The target is a nuclear transport factor 2 family protein from Chloroflexota.

Target sequence: MLYESPFAIVQAWQDAANSQNIDRLIELSAPTIEIVGPRGSGHGHQLLRDWLGRAGLHLTTLRAFAHDNIVVLAQHGVWRSVETGEVAGERNVASRFRVDGQRIVQFARYDNLDIALDEAGLHNSDEIPIPL

Starting binder sequence: MSEEEWLEMFEIWMKADERVKKASDKEAKEVMDELYRKYMKVFDRAEKEGVPVPEDAKEEVEELAEKFIGGGEEEAKRRAKLYLLLLFRLLFF

Folding the sequences together gives this model.
């Protein structure tokens, strides 16, 4: 399947992560994908495999911004124990994605939308509607 | 912190996570104590080697450990699962 926009690819990537679909997540990710967390970063498909299913993270998109191959999402995140259903935490966060072709080459998590937009070089005028 | 140290901390986390899945409360308490010690050793080694360690990261790890490890063995398996998820959010994703 070919996606028509960087946003569509990012939504597919997030849906794969939320649904624990590791094969799809890897398919949508460059082999050299950089993954930037709050305290450090790493690269590659193996890092995604190690991450998926352990974080207990579900991301719901609240607002979206896009320009060229850069997408920023404002999101509500829930970190939940898979084993007990107990919520360990929840908060509004943001993510930045860089897309190349049909794959994500960078995913970065931020605690604050304004920082994500600043680092991405995007502005409020770059906001796009999200489908219901 | 460096990518090498960040990934080392993530591997320590993954091993702790696997141990907690099958742990008793006593074992889960031991896992939490051991994880904290290993993290402090990584931070101490990084500082000795001149590798930048975000000061707030060490402080937040210490604060989280105080909140979750201090309850002894009672309900320690449940606390360990929450502790691991919150560490994951704090440090990795």
């Amino acid at each position: 399947m070919l996606y028509e926009s960087p946003f569509a690819i990012v939504q597919a990537w997030q849906d794969a992560a939320n649904s624990q679909n590791i094969d799809r997540l890897i398919e949508l990710s460059a082999p050299t994908i950089e993954i930037v967390g709050p305290r450090g970063s790493g690269h590659g498909h193996q890092l995604l495999r190690d991450w998926l299913g352990r974080a207990g993270l579900h991301l719901t998109t609240l607002r979206a911004f896009a320009h060229d191959n850069i997408v920023v999402l404002a999101q509500h995140g829930v970190w939940r124990s898979v084993e007990t259903g107990e919520v360990a935490g929840e908060r509004n966060v943001a993510s930045r994605f860089r897309v190349d072709g049909q794959r994500i080459v960078q995913f970065a998590r931020y605690d604050n939308l304004d920082i994500a937009l600043d680092e991405a070089g995007l502005h409020n005028s770059d906001e796009i509607p999200i489908p219901l | 912190m460096s990518e090498e140290e960040w990934l080392e901390m993530f591997e320590i986390w993954m091993k702790a996570d696997e141990r907690v899945k099958k742990a008793s409360d006593k074992e889960a308490k031991e896992v939490m104590d051991e994880l904290y010690r290993k993290y402090m050793k990584v931070f101490d080694r990084a500082e000795k080697e001149g590798v930048p360690v975000p000061e707030d990261a060490k402080e937040e790890v210490e604060e989280l450990a105080e909140k979750f490890i201090g309850g002894g063995e009672e309900e320690a398996k449940r606390r360990a699962k929450l502790y691991l998820l919150l560490l994951f959010r704090l440090l990795f994703f």

All structures and changes in binding described here are computer predictions, not measurements.

What happens when the binder takes M to L at position 1 and L to V at position 90? The modelled interface deteriorates. Old and new side chains alike only graze the target, position 1 at R39 and position 90 at P38 and R39. The binder's E3 loses contact with target S41, but the contacts offer little further explanation. The starting design remains the parent sequence, on which the next mutant is built.

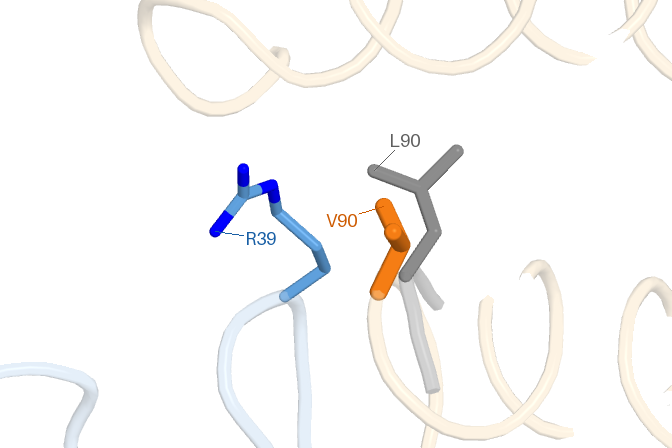
L to V at position 90 near target R39, with the old side chain in gray, the new one in orange and target residues in blue. Each close-up shows one of several predicted models, with close polar atoms joined by dashes; the text follows the consensus of the predictions, so the two can differ.

How does the binder fare with E to Q at position 3 and M to Y at position 14, both in helix 1? It is a much poorer predicted binder. Q3 keeps the hydrogen bond to target H43 but no longer rests against S41 and G42. Y14 still lies against target D50 and R54 and even adds a hydrogen bond to R54. Either substitution could be responsible, and neither is kept.

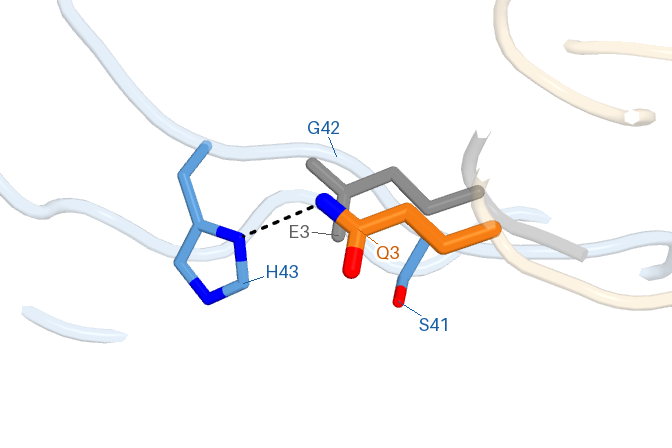
E to Q at position 3, with target S41, G42 and H43.

What about F to Y at position 10, also in helix 1? The modelled interface deteriorates sharply. F10 sits against target L47 and D50, whereas Y10 only brushes D50 and W51, and the binder's E3 loses its hydrogen bond to target H43. The added hydroxyl probably suits the nonpolar surface of L47 poorly and displaces the ring. F10 stays.

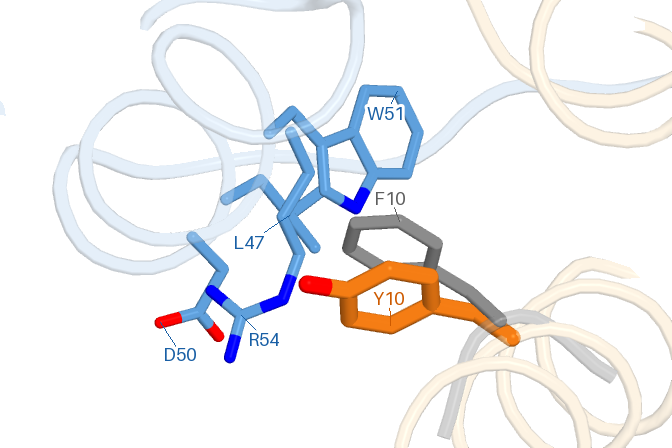
F to Y at position 10, with target L47, D50, W51 and R54.

What follows from L to I at position 90 and F to Y at position 92, in helix 4? This mutant is a poorer predicted binder. Both positions remain at the fringe of the interface, near target P38. The binder's D17 gains a salt bridge to target R54, while its terminal F93 loses target I35. That lost hydrophobic contact may matter, though the cause is unclear. The pair is dropped.

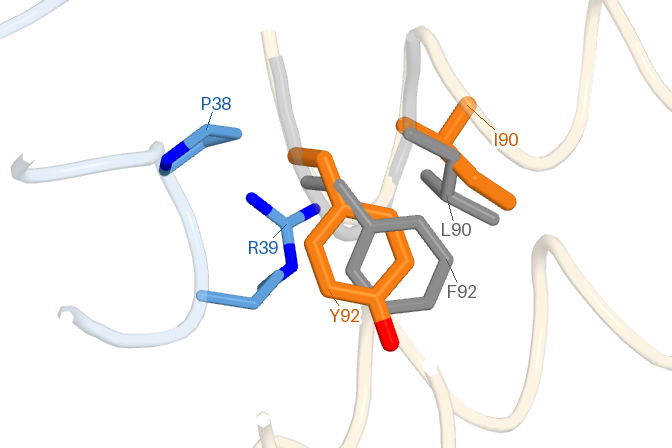
F to Y at position 92 and L to I at position 90, with target P38 and R39.

What is the effect of M to P at position 14 with F to H at position 93? The modelled interface deteriorates greatly, and the binder can no longer be placed reliably on the target. In the parent sequence, M14 touches target D50 and R54, and F93 nestles among target I35, W51 and F107. Proline tends to break a helix, and histidine is polar for such a hydrophobic site, so either could do the damage. Both are discarded.

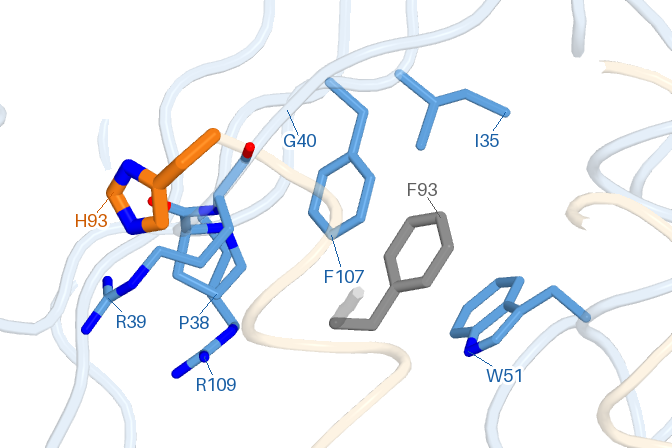
F to H at position 93, overlaid on the parent's pose, with target I35, W51, F107 and R109.

How does E to Y at position 18, in helix 1, turn out? The result is a far poorer predicted binder. E18 forms a salt bridge with target R54, while Y18 finds no lasting partner. A bulky, uncharged ring seems a poor replacement for an acid beside this arginine, and E18 is retained.

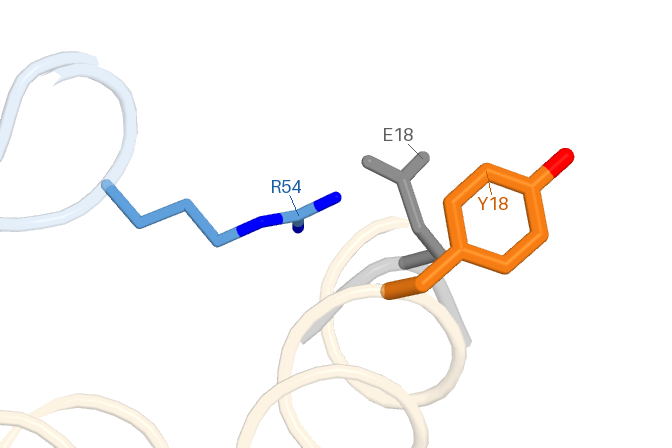
E to Y at position 18, with target R54.

What comes of combining M to F at position 1, M to L at position 14 and D to E at position 56? The modelled interface deteriorates. F1 gains side-chain contact and a backbone hydrogen bond with target R39, and L14 preserves the contacts with target D50 and R54. In helix 3, however, E56 fails to keep the salt bridge that D56 makes to R39, and the binder's F93 loses target I35. The blame cannot be assigned, and the parent sequence stands.

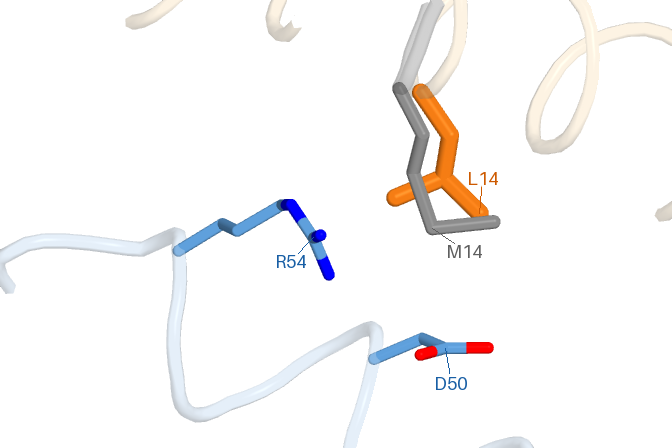
M to L at position 14, with target D50 and R54.

What does E to Y at position 3 do alone? It makes a poorer predicted binder. Y3 merely skims target S41 and G42 and has no hydrogen bond to H43. The binder's nearby W6 also loses S41 and G42, suggesting that glutamate helps seat the start of helix 1 on this strand. E3 stays.

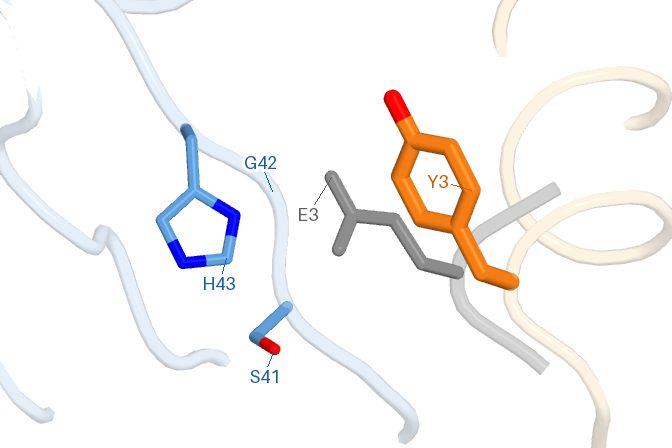
E to Y at position 3, with target S41, G42 and H43.

And F to I at position 10, P to E at position 54 and F to W at position 92? Together they make the modelled interface deteriorate. E54 forms a salt bridge with target R39, and the larger W92 reaches target I35, L47 and W51. But I10 makes no stable contact, and the binder's F93 loses I35, perhaps crowded out by W92. The gains apparently fail to cover the losses, and none is carried forward.

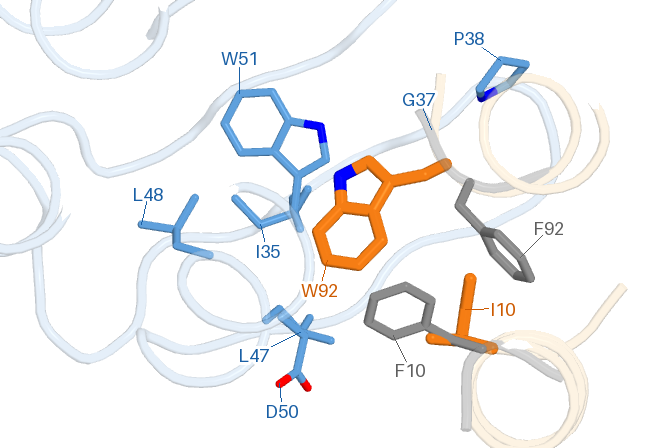
F to W at position 92 and F to I at position 10, with target I35, L47, D50 and W51.

What happens with D to N at position 56? The modelled interface is essentially unchanged. Neutral N56 gives up the salt bridge to target R39, so that pairing appears dispensable, possibly because the binder's E60 also pairs with R39. With nothing gained, D56 remains.

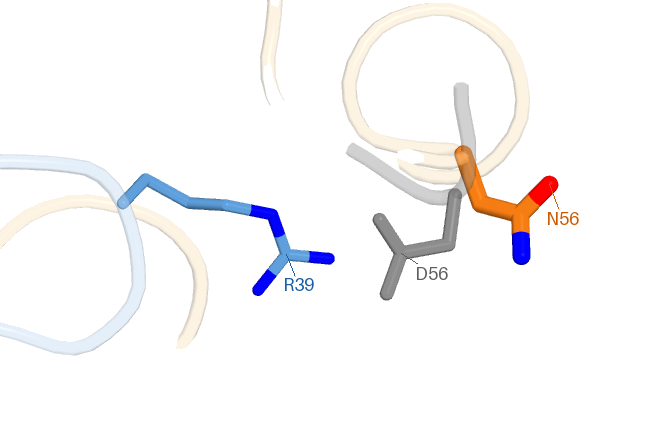
D to N at position 56, with target R39.

How do D to L at position 17 and L to Y at position 86 work together? The mutant is neither a better nor a poorer predicted binder. L17 leans on target R54, which D17 only grazes, and Y86 touches target A88 as L86 does. The binder's E18 loses its salt bridge to R54, so that bridge is not essential in every setting, and its loss may not fully explain the Y18 result. The parent sequence is kept.

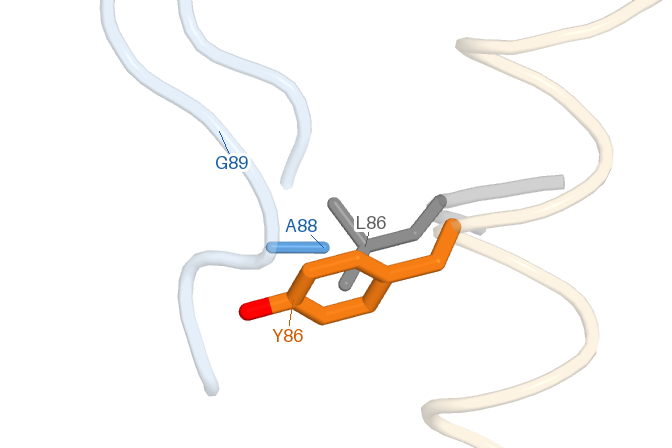
L to Y at position 86, with target A88 and G89.

What about E to D at position 3 with D to V at position 56? The modelled interface deteriorates. The shorter D3 hydrogen-bonds to target S41 instead of H43, the binder's W6 loses target G42, and V56 hardly meets target R39. Since N56 sheds the same salt bridge harmlessly, position 3 is the likelier cause, although valine's weak preference for helices could contribute. Neither is adopted.

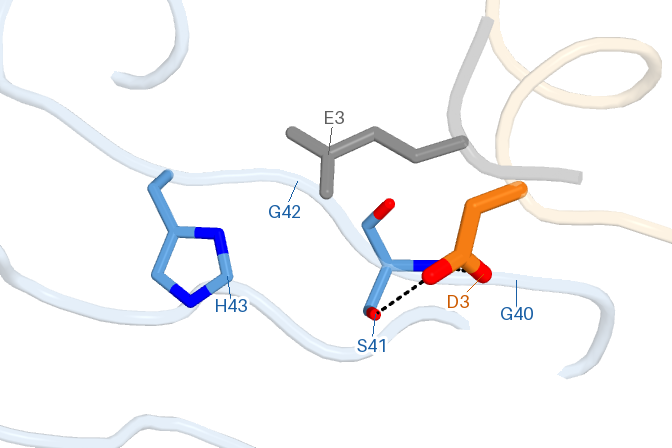
E to D at position 3, with target G40, S41, G42 and H43.

What results from M to E at position 14 and L to A at position 86? This is a much poorer predicted binder. E14 gains a salt bridge to target R54 but brings its negative charge close to target D50. The small A86 no longer reaches target A88, and the binder's L82 loses that contact too. Repulsion and lost packing are both plausible causes, and the pair is set aside.

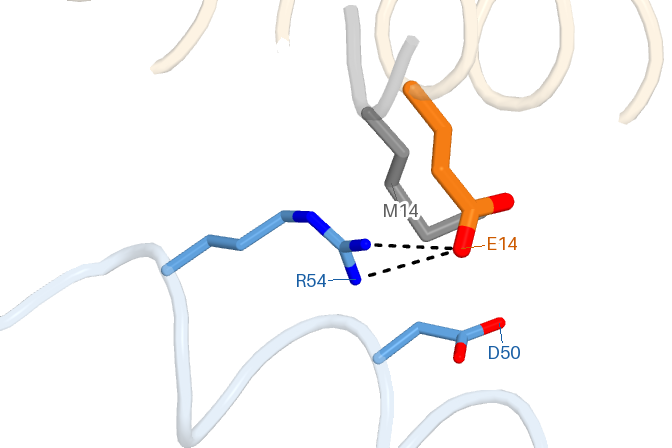
M to E at position 14, with target D50 and R54.

How does helix 4 respond to K to S at position 81 and L to Q at position 85? The modelled interface improves. The binder's S81 gives up the lysine's salt bridge to target E83. Q85 keeps much of the leucine's packing, against target R80, S81 and A88, and adds hydrogen bonds to the target backbone at R54, A55 and V82. An amide probably suits the backbone groups exposed by these loops, though its effect is not isolated. This mutant becomes the parent sequence.

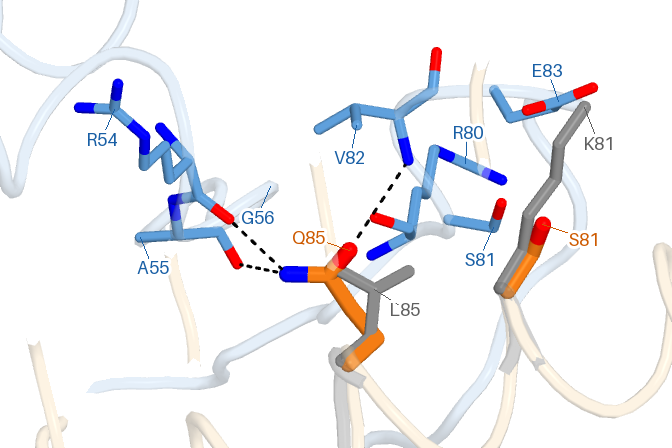
L to Q at position 85 and K to S at position 81, with target R54, A55, G56, R80, S81, V82 and E83.

What does R to M at position 89 do on this background? It gives a better predicted binder. R89 rests against target W79, while M89 touches target G89 and R91 as well. In the starting design the arginine lies close to the like charge of R91, so a flexible, neutral side chain probably fits here more comfortably. M89 joins the parent sequence.

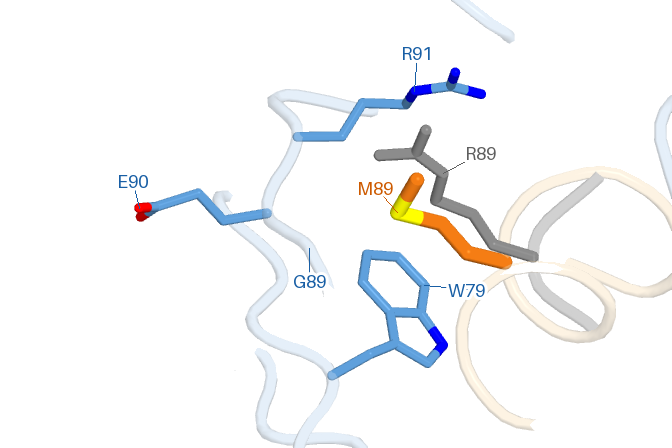
R to M at position 89, with target W79, G89, E90 and R91.

What follows from E to D at position 18, F to D at position 88 and L to I at position 91? The modelled interface improves. D18 maintains the salt bridge to target R54. D88 trades the phenyl ring's packing against target W51 and A55 for a hydrogen bond to W51 and contact with W79. I91 settles against target R39 and forms a backbone hydrogen bond with it, where L91 is only loosely in touch. The credit cannot be divided, and all three enter the parent sequence.

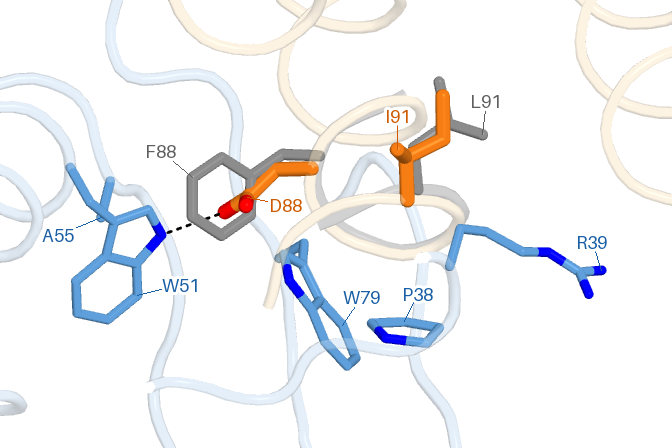
F to D at position 88 and L to I at position 91, with target P38, R39, W51, A55 and W79.

What about D to G at position 88 with I to L at position 91? The mutant is a far poorer predicted binder. L91 keeps the isoleucine's contacts with target R39, but G88 has no side chain to offer target W51 and W79. Glycine can also loosen a helix, making position 88 the likelier source of the loss. The parent sequence is unchanged.

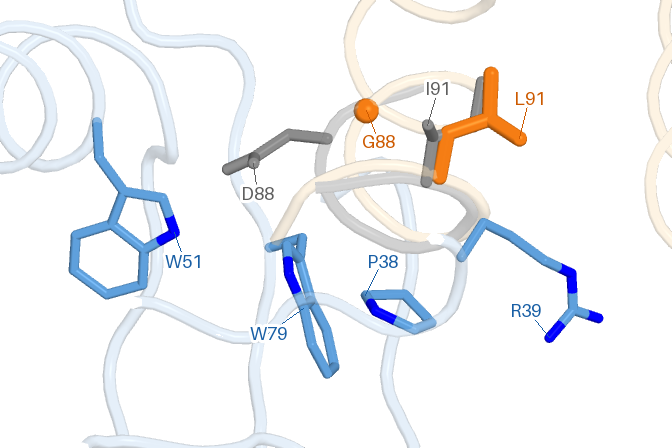
I to L at position 91 and D to G at position 88, with target P38, R39, W51 and W79.

How does D to N at position 88 compare? The modelled interface holds about level. N88 keeps the hydrogen bond to target W51 and the contact with W79, to which it also hydrogen-bonds. This suggests that the negative charge is unnecessary as long as a small polar group meets the tryptophans. D88 is retained.

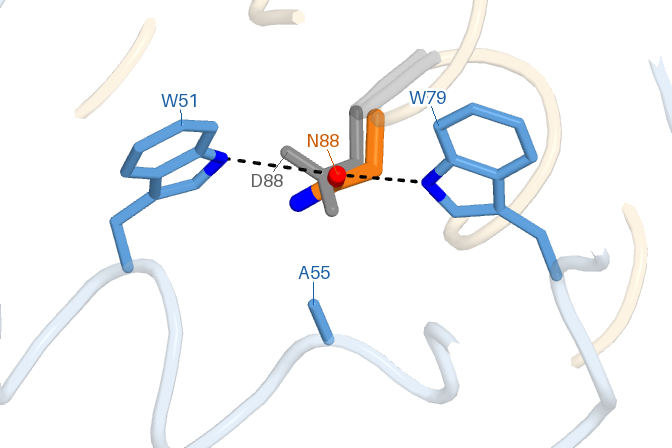
D to N at position 88, with target W51, A55 and W79.

The best design overall carries D18, S81, Q85, D88, M89 and I91, and is a far better predicted binder than the start, with a confidently modelled interface.

Final binder sequence: MSEEEWLEMFEIWMKADDRVKKASDKEAKEVMDELYRKYMKVFDRAEKEGVPVPEDAKEEVEELAEKFIGGGEEEAKRRASLYLQLLDMLIFF

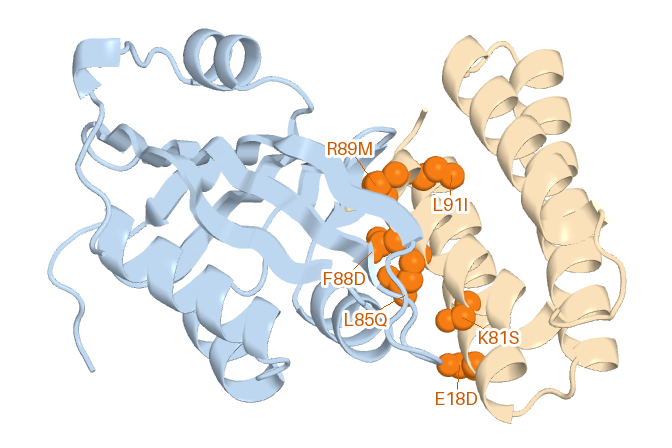
The final complex, with the target in pale blue, the binder in pale orange and the side chains that differ from the start as orange spheres.

Against this target, the predictions favor a binder that engages mainly through helices 1 and 4. In helix 1, they favor glutamate at position 3 for target H43 and phenylalanine at position 10 for target L47, with tyrosine disfavored at both. W6, never substituted, covers target R39 to G42. Around target R54 they favor an acid over tyrosine at position 18. Methionine is the safest choice at position 14, although its alternatives appear only alongside other substitutions. In helix 3, the charge at position 56 seems optional.

In helix 4, the clearest preference is for neutral methionine over arginine at position 89, near target W79 and R91. Combined substitutions also point to glutamine at position 85 for the target's backbone, a side chain large enough to reach target A88 at position 86, and an aliphatic residue at position 91 against target R39. Position 88 accepts aspartate or asparagine beside target W51 and W79. The terminal F93 is best left in its hydrophobic site among target I35, W51 and F107. Proline or glycine at helical contact positions, and an acid at position 14 next to target D50, occur only in much poorer predicted binders and are best avoided.